The site on this 8-oxo-dGTP diphosphatase poses a problem of mixed chemistry. Acidic and basic side chains lie among aromatic rings, many of them on loops, so a binder has to cover nonpolar surface while accommodating charges of both signs.

Target sequence: MLAKNKSGWIVHEYLDVSEGDIGKYKNVTGSYAIIKIKDKYLIGYNNWRDQWEFPAGGIDAGETARQAAFRELFEETHQEVNDLEFKGLFRVTDSHGTEKYQAVYVGKLDELAPYVYSDSDEMTKIRLWDMKEDIGYVDECDVAIAKNVFCKR

The starting design, a helical minibinder of 91 residues: MSDLEEAERLLDEFESLFERSVEEGVTDEAGKRLSEIALRADELSPALQALIKASYYYDDMLYTDSSEFFAKKGRKEIATARRLFEEALRQ

Predicted starting complex, target first:
Amino acid sequence: MLAKNKSGWIVHEYLDVSEGDIGKYKNVTGSYAIIKIKDKYLIGYNNWRDQWEFPAGGIDAGETARQAAFRELFEETHQEVNDLEFKGLFRVTDSHGTEKYQAVYVGKLDELAPYVYSDSDEMTKIRLWDMKEDIGYVDECDVAIAKNVFCKR
Amino acid sequence: MSDLEEAERLLDEFESLFERSVEEGVTDEAGKRLSEIALRADELSPALQALIKASYYYDDMLYTDSSEFFAKKGRKEIATARRLFEEALRQ
Repeated sequence: MLAKNKSGWIVHEYLDVSEGDIGKYKNVTGSYAIIKIKDKYLIGYNNWRDQWEFPAGGIDAGETARQAAFRELFEETHQEVNDLEFKGLFRVTDSHGTEKYQAVYVGKLDELAPYVYSDSDEMTKIRLWDMKEDIGYVDECDVAIAKNVFCKR
Repeated sequence: MSDLEEAERLLDEFESLFERSVEEGVTDEAGKRLSEIALRADELSPALQALIKASYYYDDMLYTDSSEFFAKKGRKEIATARRLFEEALRQ
């Protein structure tokens, strides 16, 4: 077990597979778009869950995991990148013990574009975070995923 | 029962359980059943994939104080699933 969050989700393992291998997995249900700017990472505050989260969400019907990552990044943070690099899958279990997989993409920016919060947005603010500063509660599953894709060895 | 007939039954069961449970009080048991239905429905018809997101929004109601917000999100996903399923039936 790499992490468990307060909602009962568990991240079990990092699968360093290729993007072409995604179709071999049952229940790939969500995508992450983790954006690095210099030594820091884009993170958003979800007012409805009262926590900091990396950009991520469920894959829509007719959408690839890559398309979902671009869409969730923009919807949650108003940020756009030219490209996302697939980093692999994470095997997780949800709060009911059901096994699922989350796809993880990484991108880079030089600086953040302005964010203007709207009534329908889940994220009420965004910032850069070095994964060390105490900024309040951050989803432990998100942190474990980010650390594993940026960790050497 | 054909895969499409079973998929339609599962869609109807999902919506009924979701709405009844939101009205009467969200529970772990309903959340588990909704998750199981969503995954099975998606296996039978890719048009029903949105039920997976709806089941995640149901669980958000269990674990947050933001039930009205997440119920609205879940209903939108159920509506998307029904629209896309009905479109797929016309093919």

All structures and binding effects here are model predictions, and experiments might show something different. Each mutant is made from, and compared with, the best design so far, called the template.

## Serine at 59

The replacement D59→S has a negative predicted effect. On binder helix 3, the aspartate hydrogen-bonds to the target's H96 and rests against it. Serine keeps the bond but loses the packing. Elsewhere, binder L39 gains contact with target T98, while binder F70 loses target R49. The lost packing may explain the setback in this template, which retains D59.

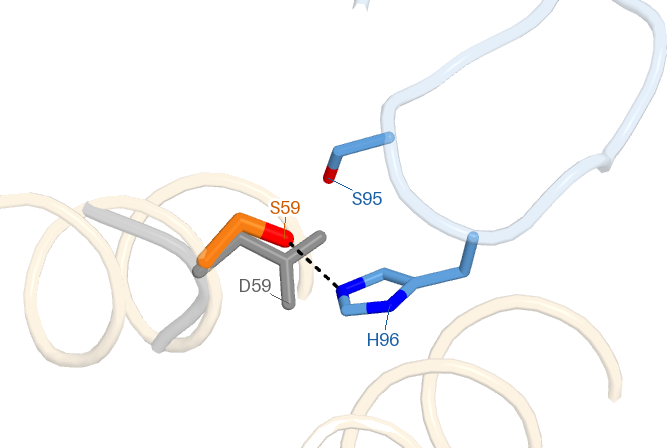
D59→S near target S95 and H96, with the old side chain in gray, the new one in orange and target residues in blue. The close-ups each come from a single predicted structure, whose polar contacts are dashed; only those that persist from model to model count as bonds in the text.

## Alanine at 43

For E43→A, the predicted effect is strongly negative. The glutamate, on helix 2, forms a salt bridge with the target's K26, which alanine's methyl group cannot do. The mutant cannot be placed reliably on the target, so blaming the missing charge remains an inference.

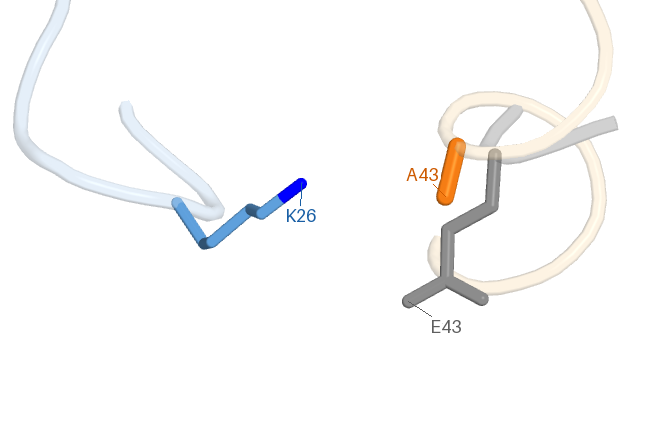
E43→A beside the target's K26.

## Leucine at 31

G31→L has a large negative predicted effect. This helix 2 glycine only grazes the target's H96, and with leucine there is no trustworthy model of the complex to inspect. A bulky side chain may simply not fit, either against the target or within the binder's own fold.

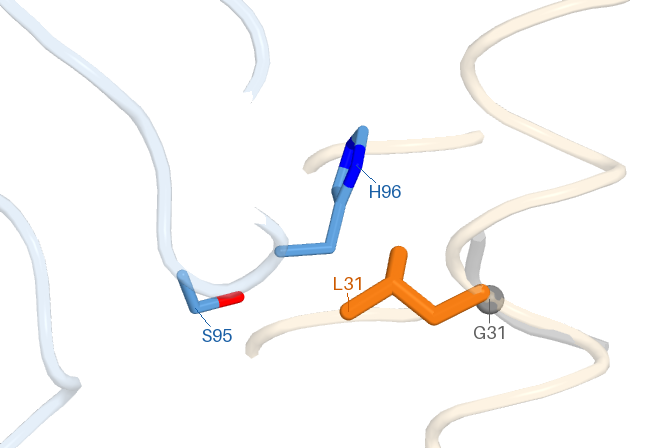
G31→L with the target's S95 and H96.

## Aspartate at 43

The predicted effect of E43→D is neutral, and the template keeps glutamate. Aspartate, one carbon shorter, gives up the salt bridge and hardly reaches target K26, while binder K53 gains a salt bridge with target E72. Compared with alanine, this suggests that a negative charge near K26 may suffice without close pairing, although the new bridge could also be compensating.

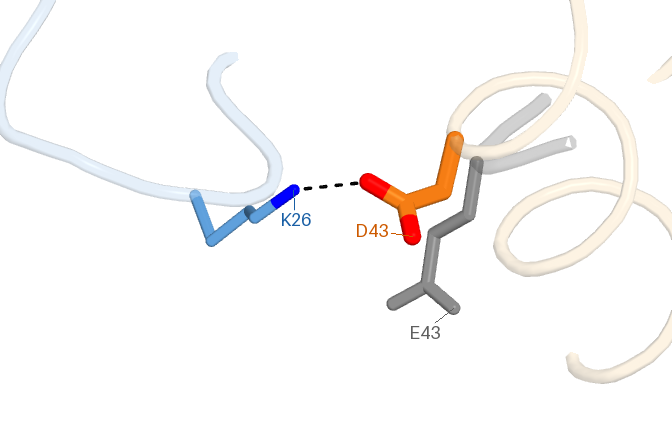
E43→D next to the target's K26.

## Serine at 64

With T64→S, the predicted effect is negative. Threonine sits in the loop after helix 3 and leans on the target's R49, whereas serine merely brushes target W48. Binder S66 also loses its hydrogen bond to the W48 backbone, and binder F70 parts from target R49. Threonine's extra methyl group probably helps seat this whole region.

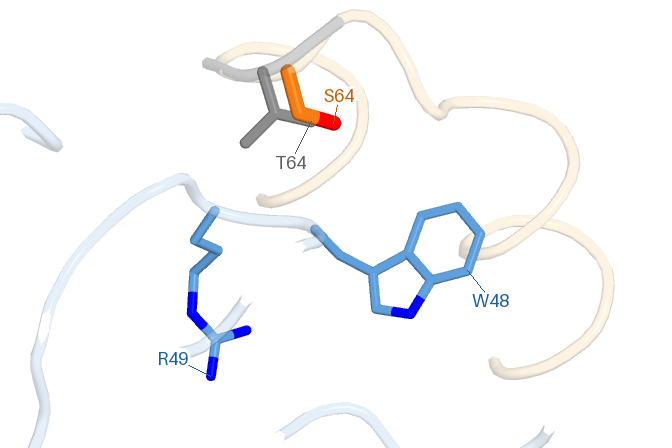
T64→S alongside the target's W48 and R49.

## Leucine at 69

F69→L gives a negative predicted effect. From helix 4, phenylalanine lies against the target's W48 and E122, but leucine reaches only W48. Binder K73 picks up contact with that tryptophan, yet binder S66 and T64 lose their packing against target W48 and R49, respectively. Binder D59 also ends up near the like-charged target D94. The broad ring seems to support this patch better than a branched chain.

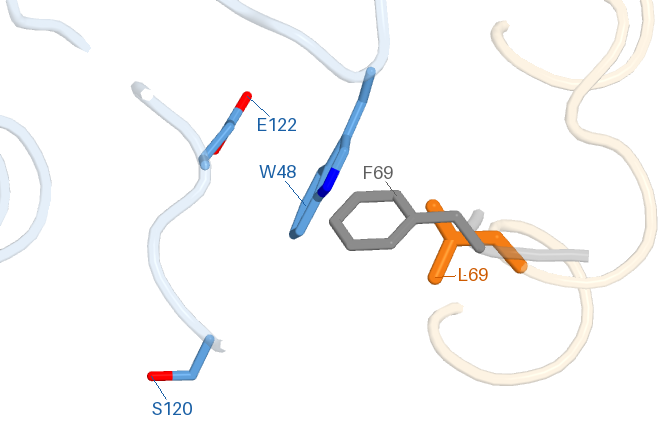
F69→L with the target's W48, S120 and E122.

## Arginine at 49

For Q49→R, the predicted effect is strongly positive, and the mutant becomes the template. Glutamine on helix 3 touches the target's A61, while the longer arginine lies along both target D60 and A61. Binder Y57 also gains a hydrogen bond to target E122. Wider coverage of the loop is a plausible cause, perhaps helped by positive charge near an aspartate, though the arginine forms no salt bridge.

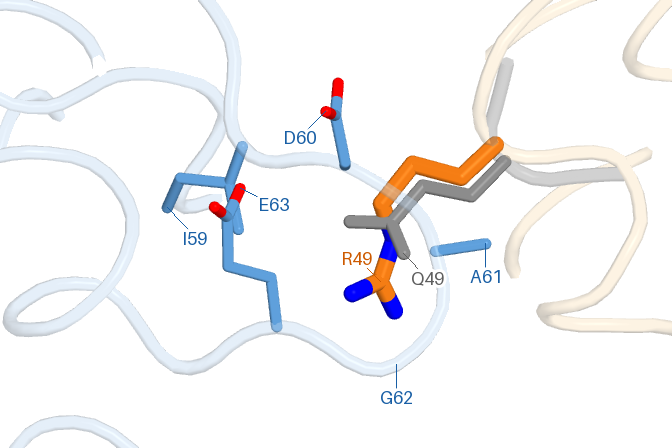
Q49→R beside the target's stretch from I59 to E63.

## Lysine at 39

The predicted effect of L39→K is negative. Leucine on helix 2 nestles against the target's N27 and K100, whereas lysine only skims target T98. Binder Y56 shifts its hydrogen bond from target T29 to D94, binder S35 meets target H96, and binder Y63 loses target S95. Losing leucine's nonpolar packing is the likely cost, and a positive charge near target K100 may add to it.

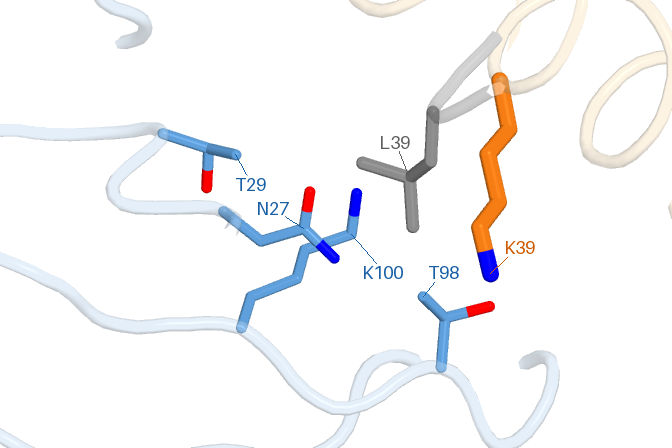
L39→K among the target's N27, T29, T98 and K100.

## Aspartate at 56

Y56→D has a positive predicted effect and joins the arginine in the template. The helix 3 tyrosine packs against target W9 and K100 and hydrogen-bonds to target T29. Aspartate trades these contacts for a salbridge-style charge pair with K100, and the bond from binder Y57 to target E122 disappears. Pairing with the lysine's charge apparently outweighs the loss of a large aromatic surface.

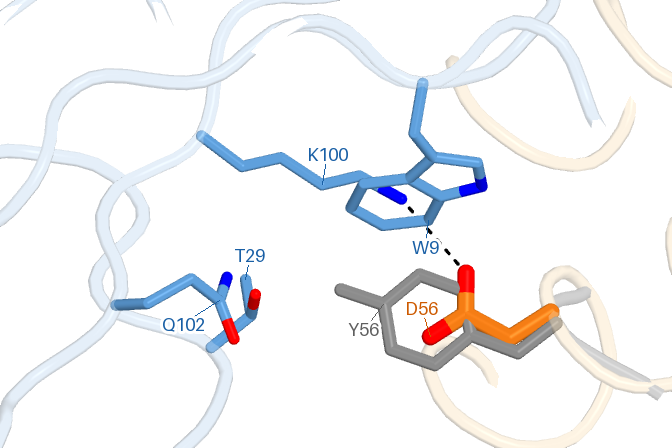
Y56→D with the target's W9, T29, K100 and Q102.

## Phenylalanine at 63

Y63→F is neutral in its predicted effect, so tyrosine stays. At the end of helix 3, either ring rests on the target's S7 and S95. The ring seems to provide the contact, with little help from the hydroxyl group.

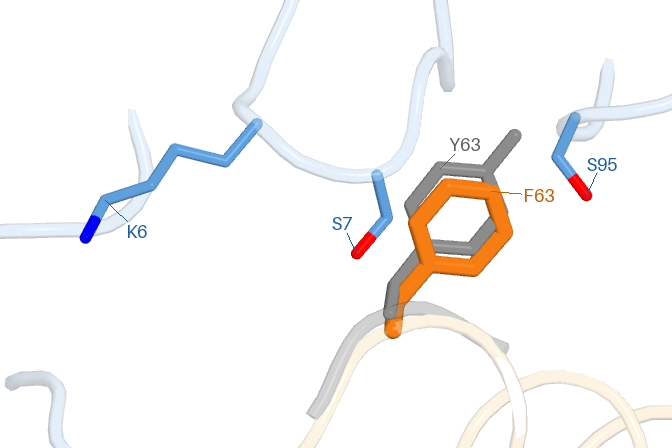
Y63→F near the target's K6, S7 and S95.

## Glutamine at 49

The reversal R49→Q has a negative predicted effect. In this template, arginine stretches across the target's I59, D60 and A61. Glutamine hydrogen-bonds to the backbone of I59 and D60 but packs only against A61, and binder E77 now sits near the like-charged target D60. New hydrogen bonds need not be a net gain, since they replace bonds to water. Arginine's reach and charge appear more useful here.

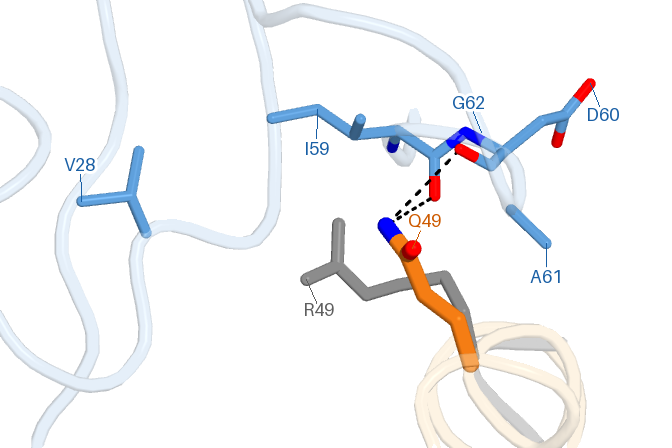
R49→Q with the target's V28 and the stretch from I59 to G62.

## Lysine at 62

With L62→K, the predicted effect is negligible, and the template is unchanged. On helix 3, leucine has only glancing contact with target H96, as lysine does with target S95. Neighboring binder Y63 exchanges its packing on target S7 and S95 for a hydrogen bond to S7 and contact with target R49, apparently an even trade.

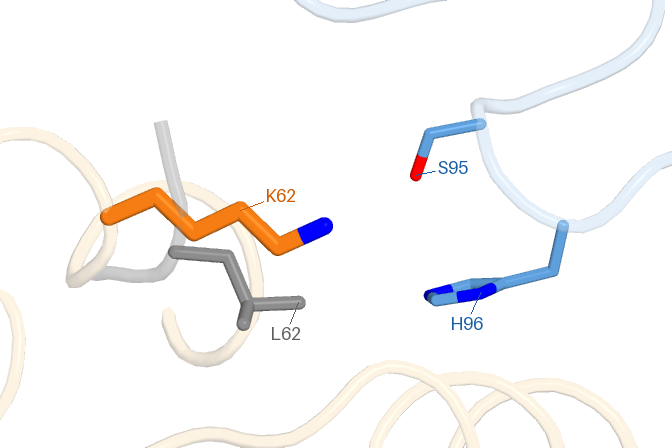
L62→K near the target's S95 and H96.

## Phenylalanine at 62

L62→F has essentially no predicted effect, so leucine remains. The ring finds no lasting contact in place of leucine's light touch on target H96. Tolerance of both a charge and an aromatic ring suggests that this position lies at the margin of the interface.

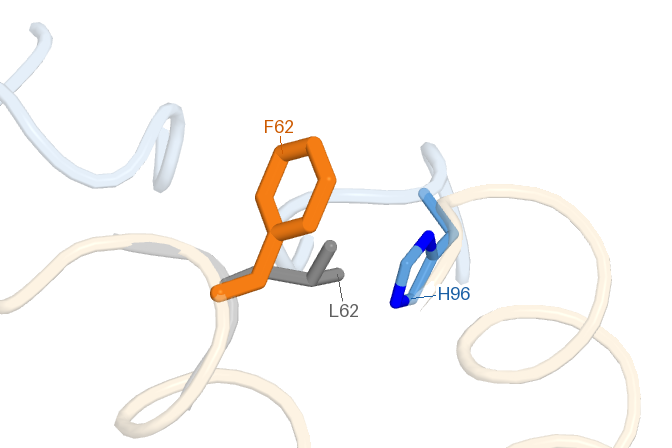
L62→F with the target's H96.

## Serine at 39

For L39→S, the predicted effect is negative. Serine cannot reproduce leucine's fit against target N27 and K100, and scarcely reaches N27 and T98. Binder S35 gains a hydrogen bond to target T98, while the backbone of binder D28 loses its bond to target H96. Both a long charged residue and a small polar one fall short, pointing to a need for nonpolar bulk.

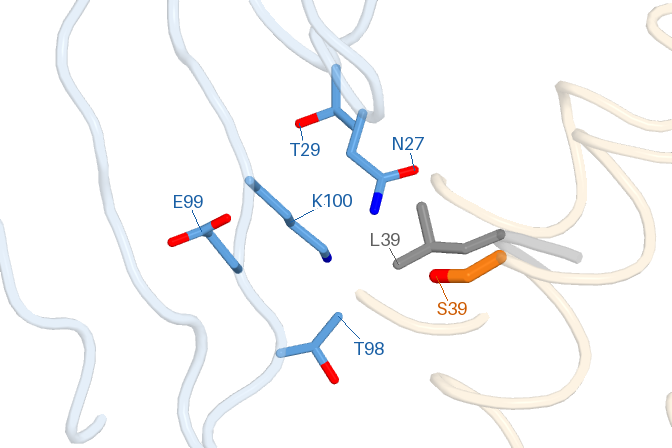
L39→S among the target's N27, T29, T98, E99 and K100.

## Tyrosine at 59

D59→Y produces a negative predicted effect. In the current template, aspartate hydrogen-bonds to target S95 and H96, but lies close to the negative charge of target D94. Tyrosine packs against these residues without the hydrogen bonds, and binder D28 gains packing on H96. Relieving the repulsion seems not to repay the loss of polar bonding.

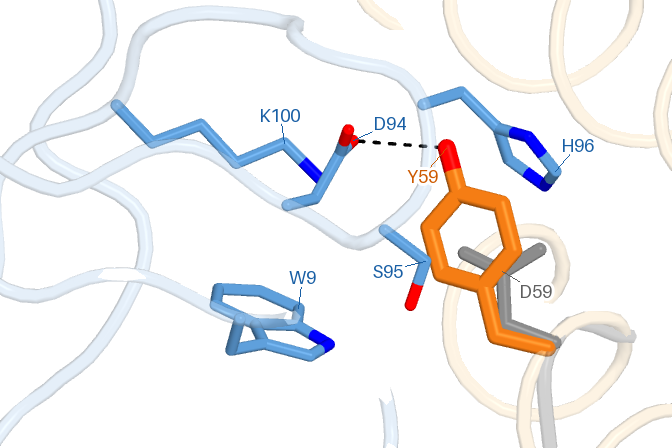
D59→Y with the target's W9, D94, S95, H96 and K100.

## Serine at 59, revisited

Made in the current template, D59→S has a positive predicted effect and is carried forward. Serine loses the bond to target S95, but keeps both hydrogen bonding and packing with target H96 and removes a charge beside target D94. Binder S35 also gains a hydrogen bond to target T98.

The same replacement is unfavorable in the starting design, where D59 shows no close approach to target D94 and serine loses the H96 packing. With the acidic D56 now a helical turn away, shedding a negative charge may be worth more.

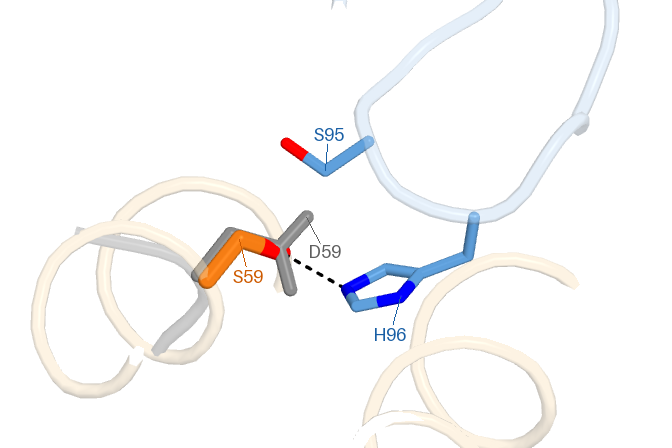
D59→S beside the target's S95 and H96.

## The resulting design

The best design overall carries Q49→R + Y56→D + D59→S, and the predicted effect relative to the start is strongly positive, with a confidently modelled interface.

Final sequence: MSDLEEAERLLDEFESLFERSVEEGVTDEAGKRLSEIALRADELSPALRALIKASDYYSDMLYTDSSEFFAKKGRKEIATARRLFEEALRQ

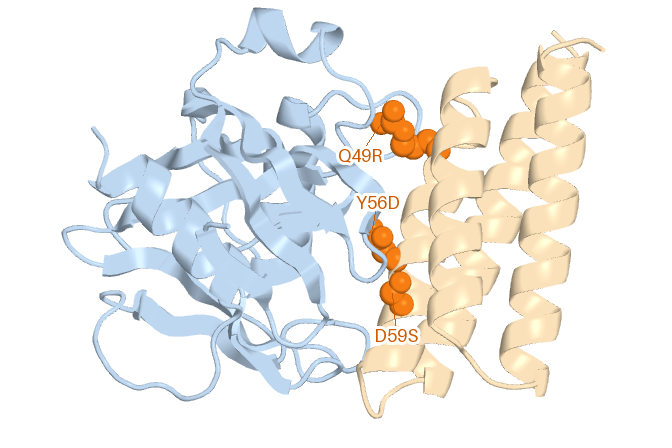
The whole final complex, with the target in pale blue, the binder in pale orange and side chains that differ from the start as orange spheres.

## What this target wants

On binder helix 3, the predictions favor a long, positive arginine at 49 to cover the target's I59 to A61 loop, and an aspartate at 56 to pair with target K100. With those in place, position 59 does best with a small, neutral side chain that hydrogen-bonds to target H96. Binder K53 pairs with target D60, and binder D60 with target R49, though neither is tested by replacement.

On helix 2, the preferences are glycine at 31, leucine's nonpolar bulk at 39 and an acid at 43 facing target K26. Around the target's W48 and R49, threonine at binder position 64 and an aromatic ring at 69 are favored. Position 62 is tolerant, and the ring at 63 can do without its hydroxyl.

The predictions argue against bulk at 31 or 59, polar replacements at 39, removing the acid at 43, and trimming the side chains at 49, 64 or 69.